# Designing a minibinder for sortase

The target is sortase: MKISIPNLLYHGSDVIVEKPDIHAGKPRHDFGKGFYLTTDINQAAKWSKHKIKINSSKLKQNPYNILISKYVFDTNQFYSLRVKIFDHVSEDWLNYIIKNRKNIDFALNTDYDLVIGPVVDGANSWEALALYSNGTISFEKAISRLKPENLTDQWAFKTQNSINCLKYGGVFYEEK

The starting binder: LIVKSFNLKNIKEFLKELKKLYKIAKKLPLEELINIIMTIDDAIEILGYMEDPETPELIKQSQKYYDLFTKVFNKKKKAQ

The two are predicted to dock like this:
């Protein structure tokens, strides 16, 4: 995956996030604790629909099917950040995800300000991760289930230095 | 209590185990409590991708235990 430095990033959720907070979220995600953005608004929409669905008992009055917060990324600051890039689906990328999901101390580390790589999304992806993690399937079988040619990106902002590169740029939404 | 291959059957069994674990939650170390909380989170995420009529109720039960164990964890962490 070729990484270009975009100036627009999207956050799909069940709420609008004007001020990103790396401490408000759950500590275990693919690249650990952080604020997760994507360059693909359709991917952000998928994240939003999923988040709204799983939080349905807590969101009685949510009038939206999709909620996406938009941010302008200060591309000049990119080179001052400690950035880890997975530019393609690889065993290193998959093992990094599994380590973050299995090891809370590793998930909380701030060795990098920003981690970028392919998204792991959907029920097949979750099953593939679990089967690979416990040794049931090989790397090759795991990546075939992930459909690597169709993967979008995720940007995990892990520190305040990286968050400071984001400027809130408004909202995209779809009402019920 | 790490990454698991959850399906509806083993999520239901996991919820039964959570009921038992909650009875002794105050005695569990912080490390075990955080592992339980994160495993519940994994179950909720997986349920979100399922298209089964039982899924909304299983999500609701899982969220309830997530909140219960989180409250115990936070109270125990403050006591340190």
């Amino acid at each position: 995956m070729k990484i270009s430095i975009p100036n627009l990033l999207y956050h799909g959720s069940d709420v609008i996030v004007e001020k990103p907070d790396i401490h408000a979220g759950k500590p275990r995600h693919d690249f650990g604790k952080g604020f997760y953005l994507t360059t693909d608004i359709n991917q952000a929409a998928k994240w939003s629909k999923h988040k709204i669905k799983i939080n349905s008992s807590k969101l009685k009055q949510n009038p939206y099917n999709i909620l996406i917060s938009k941010y302008v990324f200060d591309t000049n600051q990119f080179y001052s950040l400690r950035v880890k890039i997975f530019d393609h689906v690889s065993e290193d990328w998959l093992n990094y995800i599994i380590k973050n999901r299995k090891n809370i101390d590793f998930a909380l580390n701030t060795d990098y300000d920003l981690v970028i790589g392919p998204v792991v999304d959907g029920a097949n992806s979750w099953e593939a991760l679990a089967l690979y993690s416990n040794g049931t399937i090989s790397f090759e079988k795991a990546i075939s289930r992930l459909k690597p040619e169709n993967l979008t990106d995720q940007w995990a902002f892990k520190t305040q230095n990286s968050i400071n590169c984001l400027k809130y740029g408004g909202v995209f939404y779809e009402e019920k | 209590l790490i990454v698991k291959s959850f399906n509806l059957k083993n999520i239901k069994e996991f919820l039964k185990e959570l009921k038992k674990l909650y009875k002794i939650a105050k005695k569990l170390p912080l490390e075990e409590l955080i592992n339980i909380i994160m495993t519940i989170d994994d179950a909720i995420e997986i349920l979100g991708y399922m298209e089964d009529p039982e899924t909304p109720e299983l999500i609701k039960q899982s969220q309830k235990y997530y909140d219960l164990f989180t409250k115990v964890f936070n109270k125990k962490k403050k006591a340190q």

Every effect on binding described here is a computational judgment of a predicted structure, so neither structures nor outcomes are measured.

## Helix 2 and its surroundings

Binder residues D42 and I44, in helix 2, rest against target W126 and I54, respectively. Which way does predicted affinity move with D42H and I44R? Sharply downward. The variant has no reliable placement on the target, so contacts cannot explain the drop. The starting design remains the parent, the best so far and the base for further edits.

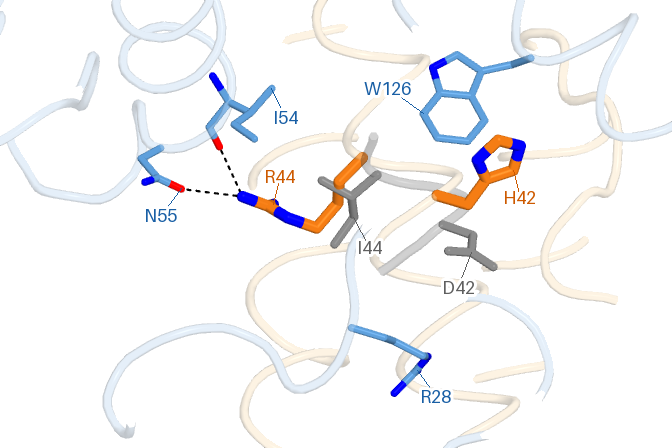
D42H and I44R near target I54 and W126, with old side chains gray, new ones orange and target residues blue. Throughout, dashed lines are the polar contacts of just the one model drawn; a bond that most other predictions lack is treated as absent in the text.

Binder I34 touches target I104, while F73, in helix 3, has no lasting partner. Is I34E with F73Y a predicted upgrade or downgrade for binding? A large upgrade, and this variant becomes the parent. E34 lies against target K102, and Y73 takes over I104. The binder shifts, and its N-terminal loop gains backbone hydrogen bonds to target N134 and E127. An acid plausibly suits the lysine's surroundings, though either edit could drive the gain.

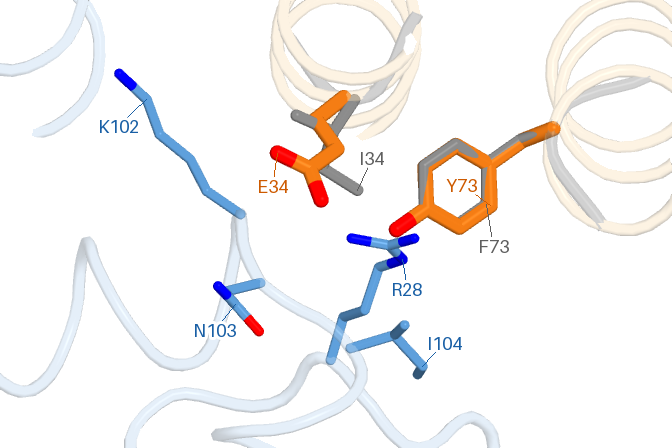
I34E and F73Y near target K102 and I104, with the old binder overlaid on the new pose.

Binder F6 contacts target E127, A130 and L131; E34 meets target K102; and E45 hydrogen-bonds to target H50 and touches W126. Do F6D, E34P and E45R strengthen or weaken the modelled complex? They weaken it greatly. The pose shifts, D6 disengages and P34 only grazes K102, although R45 still reaches H50 and W126. Losing an aromatic ring and putting proline in a helix are both plausible costs.

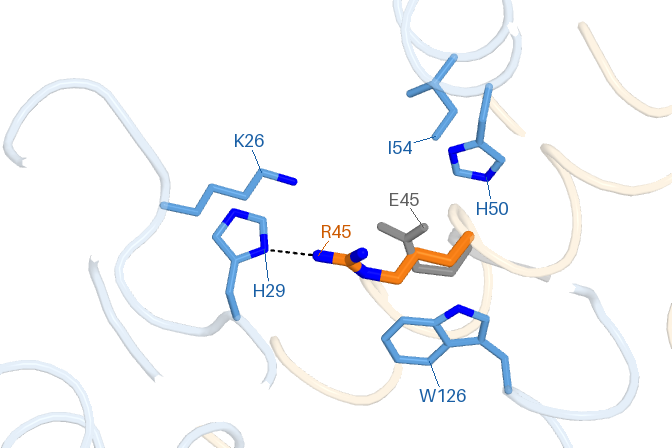
E45R beside target H50 and W126.

Binder I2 touches target N134, S5 brushes target E127 and L131, and E45 bonds to target H50. True or false: with I2N, S5H and E45W, predicted binding falls below the parent's? True, by a wide margin. Binder H5 meets E127 and W45 lies against target H50, K51 and I54, but N2 lets go and the loop loses both backbone hydrogen bonds. The bulky tryptophan may contribute to the accompanying shift in pose.

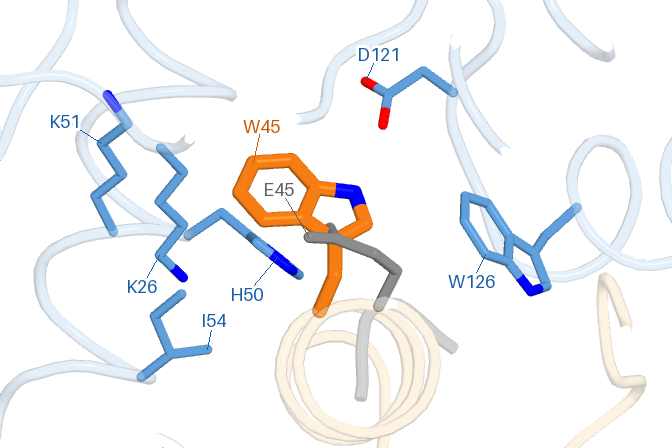
E45W among target H50, K51 and I54.

Binder N35 and E45 hydrogen-bond to target K102 and H50, respectively, and D41 forms salt bridges with target K26 and R101. Where does computed affinity go with N35G, D41K and E45L? Far downward. No dependable pose emerges. Removing polar partners while placing a lysine beside positive target residues is a likely cause.

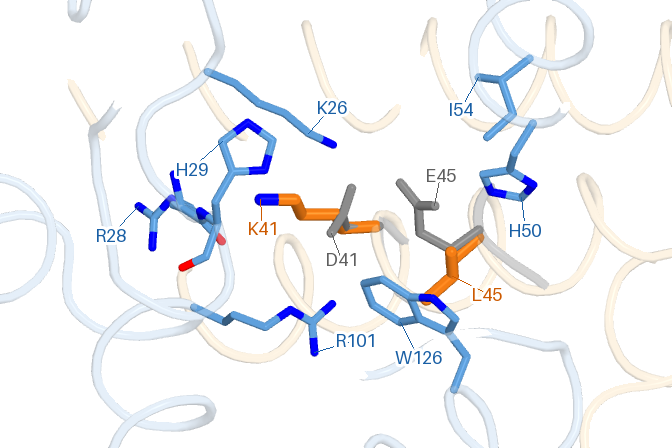
E45L and D41K near target K26, H50 and R101, with the variant overlaid on the parent's pose.

The backbone of binder V3 hydrogen-bonds to target N134, and N35 bonds to target K102. For predicted binding, is V3S with N35Y a step up or down? A long step down. In the shifted pose, S3 scarcely reaches N134, Y35 finds no stable partner, and binder I2 and F6 lose N134 and E127. Tyrosine may be too large to reproduce asparagine's bond.

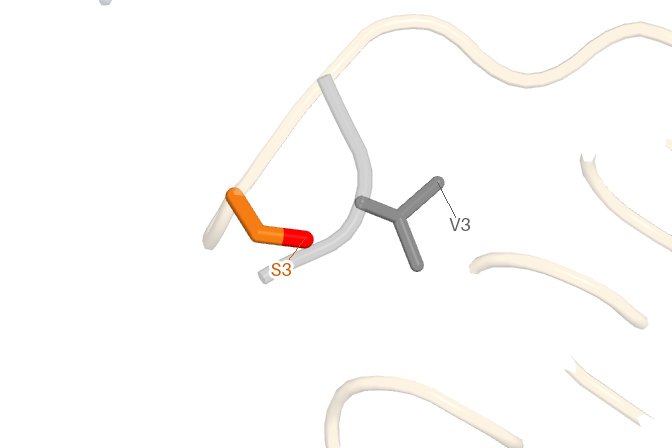
V3S, with the old binder overlaid on the new pose and no target residue near enough to draw.

Binder M38 nestles among target I98, R101, K102 and S133, next to the bond from N35 to K102. Do N35Y and M38Y tighten or loosen the predicted complex? They loosen it considerably. Y35 is again unpartnered, Y38 turns to target R28 and I104, and the N-terminal loop sheds contacts. A rigid ring may fit poorly where flexible methionine sat, although N35Y is a suspect shared with the previous variant.

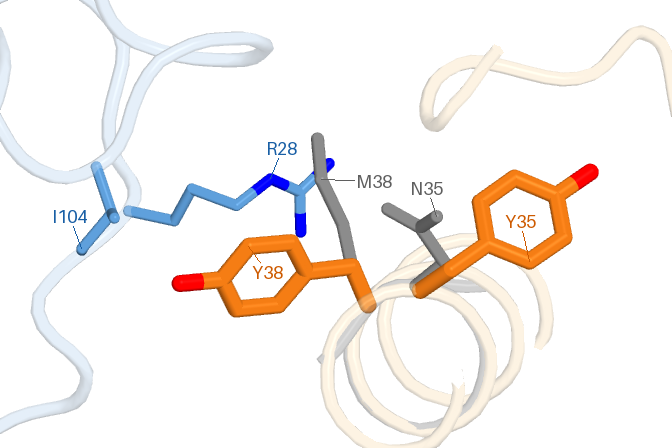
M38Y and N35Y with target R28 and I104, the old binder overlaid on the new pose.

Binder M38 occupies that same niche, and E45 contacts target H50 and W126. True or false: with M38N and E45Q, the binder is expected to bind less well than the parent? False; predicted binding improves, and both edits carry forward. N38 keeps only R101 and K102, while Q45 retains both partners without the side-chain hydrogen bond. Binder E34 gains a salt bridge to target R28 and a bond to the I104 backbone, which may outweigh losses such as binder D41's bridge to R101.

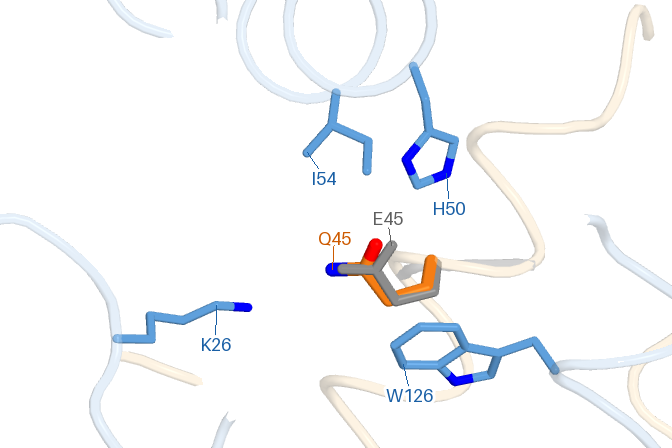
E45Q beside target H50, I54 and W126.

## Around target W126, H50 and K53

Binder N38 touches target R101 and K102. D42 forms a salt bridge with target R101, hydrogen-bonds to W126 and touches A130, while Y49 lies against target H50, G122 and A123. Which way does predicted affinity move with N38M, D42F and Y49K? Upward, making this the parent. M38 regains its niche, F42 settles against target R101, L129 and A130, and K49 pairs with target D121. Binder E31 also bridges to target K102. Added nonpolar burial and charge pairing may both help, but no edit is isolated.

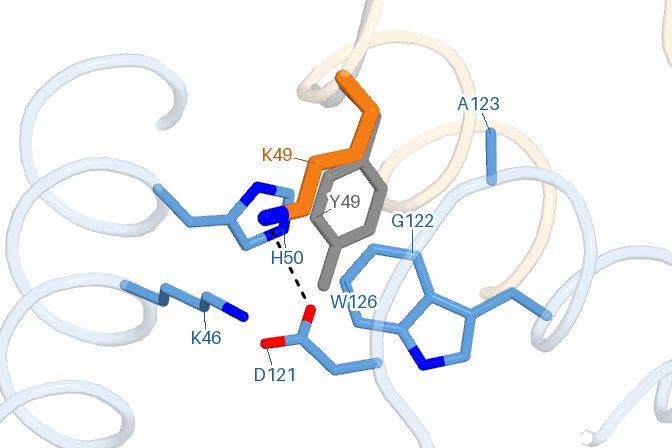
Y49K near target H50, D121 and W126.

Binder G48 and M50 both hydrogen-bond through their backbones to target K53. Is G48D with M50D an upgrade or a downgrade in modelled binding? A severe downgrade. D48 bonds to target H50 instead, D50 disengages, and binder I44 loses target I54. Acids might seem apt near a lysine, but a side chain at position 48 may crowd the close approach that glycine allows.

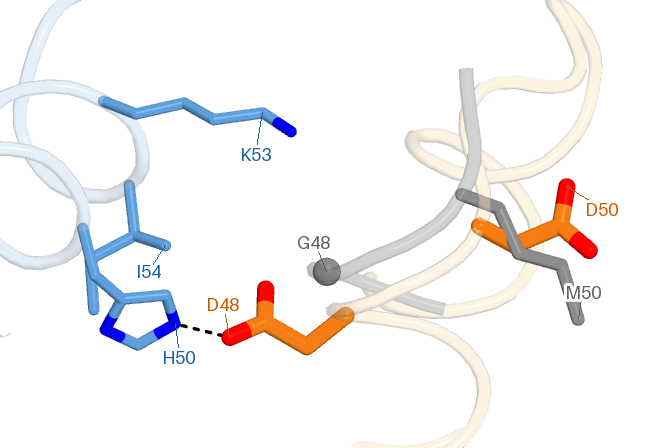
G48D and M50D near target H50, K53 and I54.

Binder F42 touches target R101, L129 and A130, E51 pairs with target K53, and I59 leans on target I54. Do F42L, E51R and I59E strengthen or weaken the computed complex? They weaken it. L42 trades R101 for target W126, E59 keeps I54 and bonds to target H50, and R51 loses the salt bridge. Charge reversal beside K53 is one likely cost.

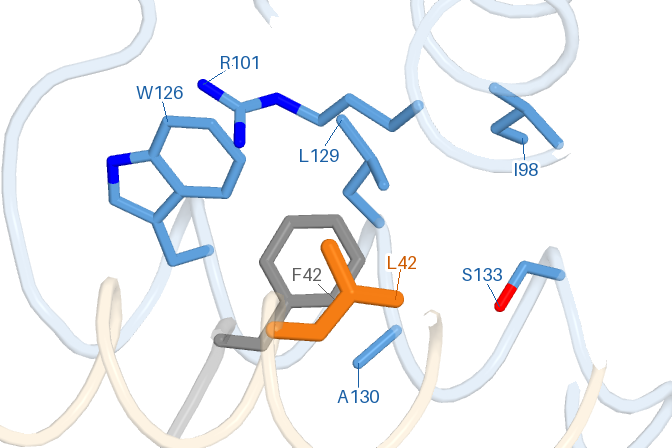
F42L among target R101, W126, L129 and A130.

## The N-terminal loop and the outer contacts

Binder K4 skims target L131 and T136, while F42 sits against target R101, L129 and A130. True or false: K4Y with F42Y leaves predicted binding below the parent's? True, far below. The variant cannot be placed with confidence. The added hydroxyl at position 42 might be hard to bury, but Y4 could equally be responsible.

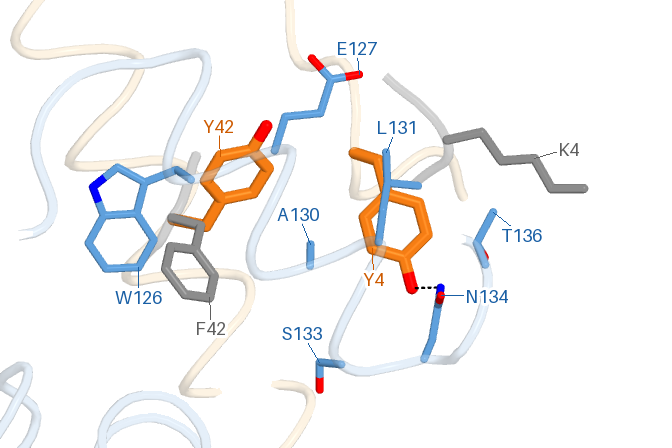
F42Y and K4Y with target W126, A130, L131 and T136.

Binder F6 covers target E127, A130 and L131, and E31 pairs with target K102. In which direction do F6Y and E31Y take expected affinity? Downward. Y6 preserves the ring's contacts, but Y31 has no steady partner, and binder E51 loses its bridge to target K53. The missing charge pairs seem a likelier cause than the hydroxyl on Y6.

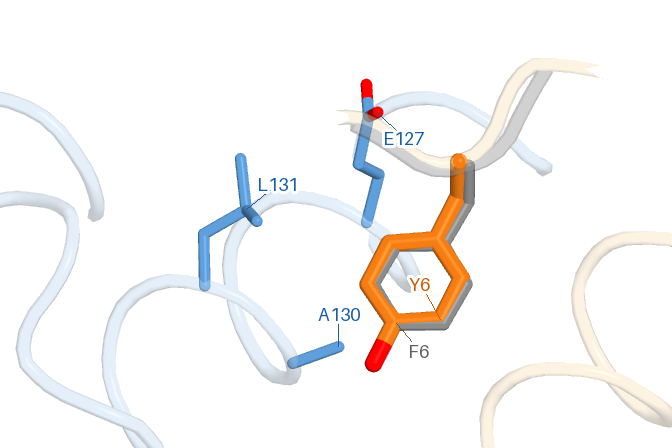
F6Y against target E127, A130 and L131.

Binder K49 forms a salt bridge with target D121, and Y66 rests on target K26. Is K49Y with Y66M a predicted upgrade or downgrade? Neither; it is roughly a sideways move, and the parent stays. Y49 hydrogen-bonds to D121 and the target's G122 backbone, while M66 only brushes K26. Those hydrogen bonds may stand in for the salt bridge.

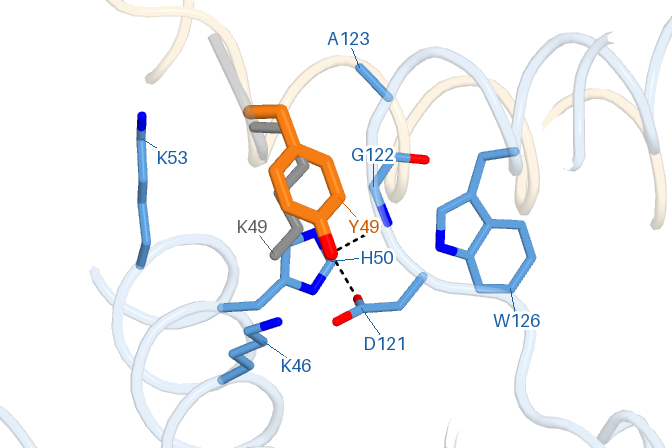
K49Y near target H50, D121 and G122.

Binder F6 lies across target E127, A130 and L131, whereas D67 makes no lasting contact. Do F6S and D67Q strengthen or weaken the predicted complex? They weaken it. Neither new residue engages the target, and binder I2 and V3 lose target N134. The ring probably helps seat the whole loop, a job for which serine is too small.

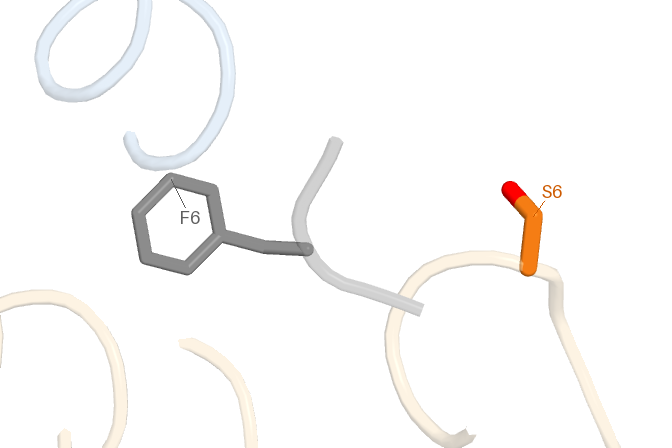
F6S, with the old binder overlaid on the new pose and no target residue within drawing range.

## The whole interface

The best design overall is the variant made with N38M, D42F and Y49K. It differs from the start by I34E, D42F, E45Q, Y49K and F73Y, and is predicted to bind far better, with a confidently modelled interface.

Its sequence: LIVKSFNLKNIKEFLKELKKLYKIAKKLPLEELENIIMTIDFAIQILGKMEDPETPELIKQSQKYYDLFTKVYNKKKKAQ

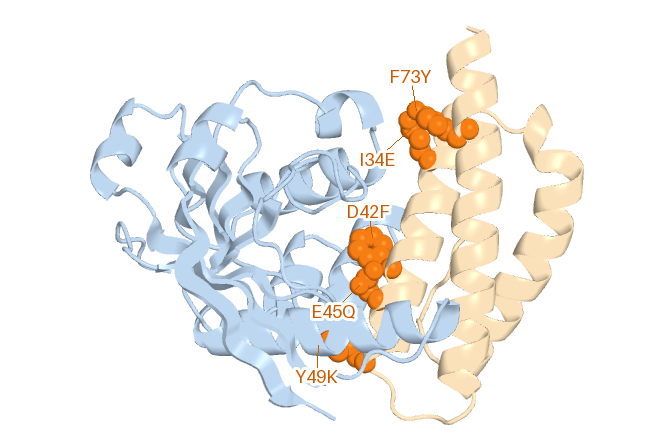
The final complex, with the target pale blue, the binder pale orange and side chains that differ from the start as orange spheres.

The predictions favor a helix 2 that offers acidic or polar side chains at 31, 34, 35 and 41 to target R101 and K102, with nonpolar M38 and F42 reaching target I98, L129 and A130. Farther along, they favor glutamine at 45 beside target H50, glycine at 48 and an acid at 51 beside target K53, and lysine or tyrosine at 49 for target D121. At the edges, the binder does best with an aromatic ring at 6 over target A130 and L131, isoleucines at 44 and 59 against target I54, and tyrosine at 73 against target I104.

The predictions disfavor positive charges at 41, 44 and 51, tyrosine at 31, 35, 38 and 42, arginine or nonpolar replacements at 45, acids at 48 and 50, proline within helix 2, and small polar residues at 6. Because every variant combines edits, each of these preferences remains an inference.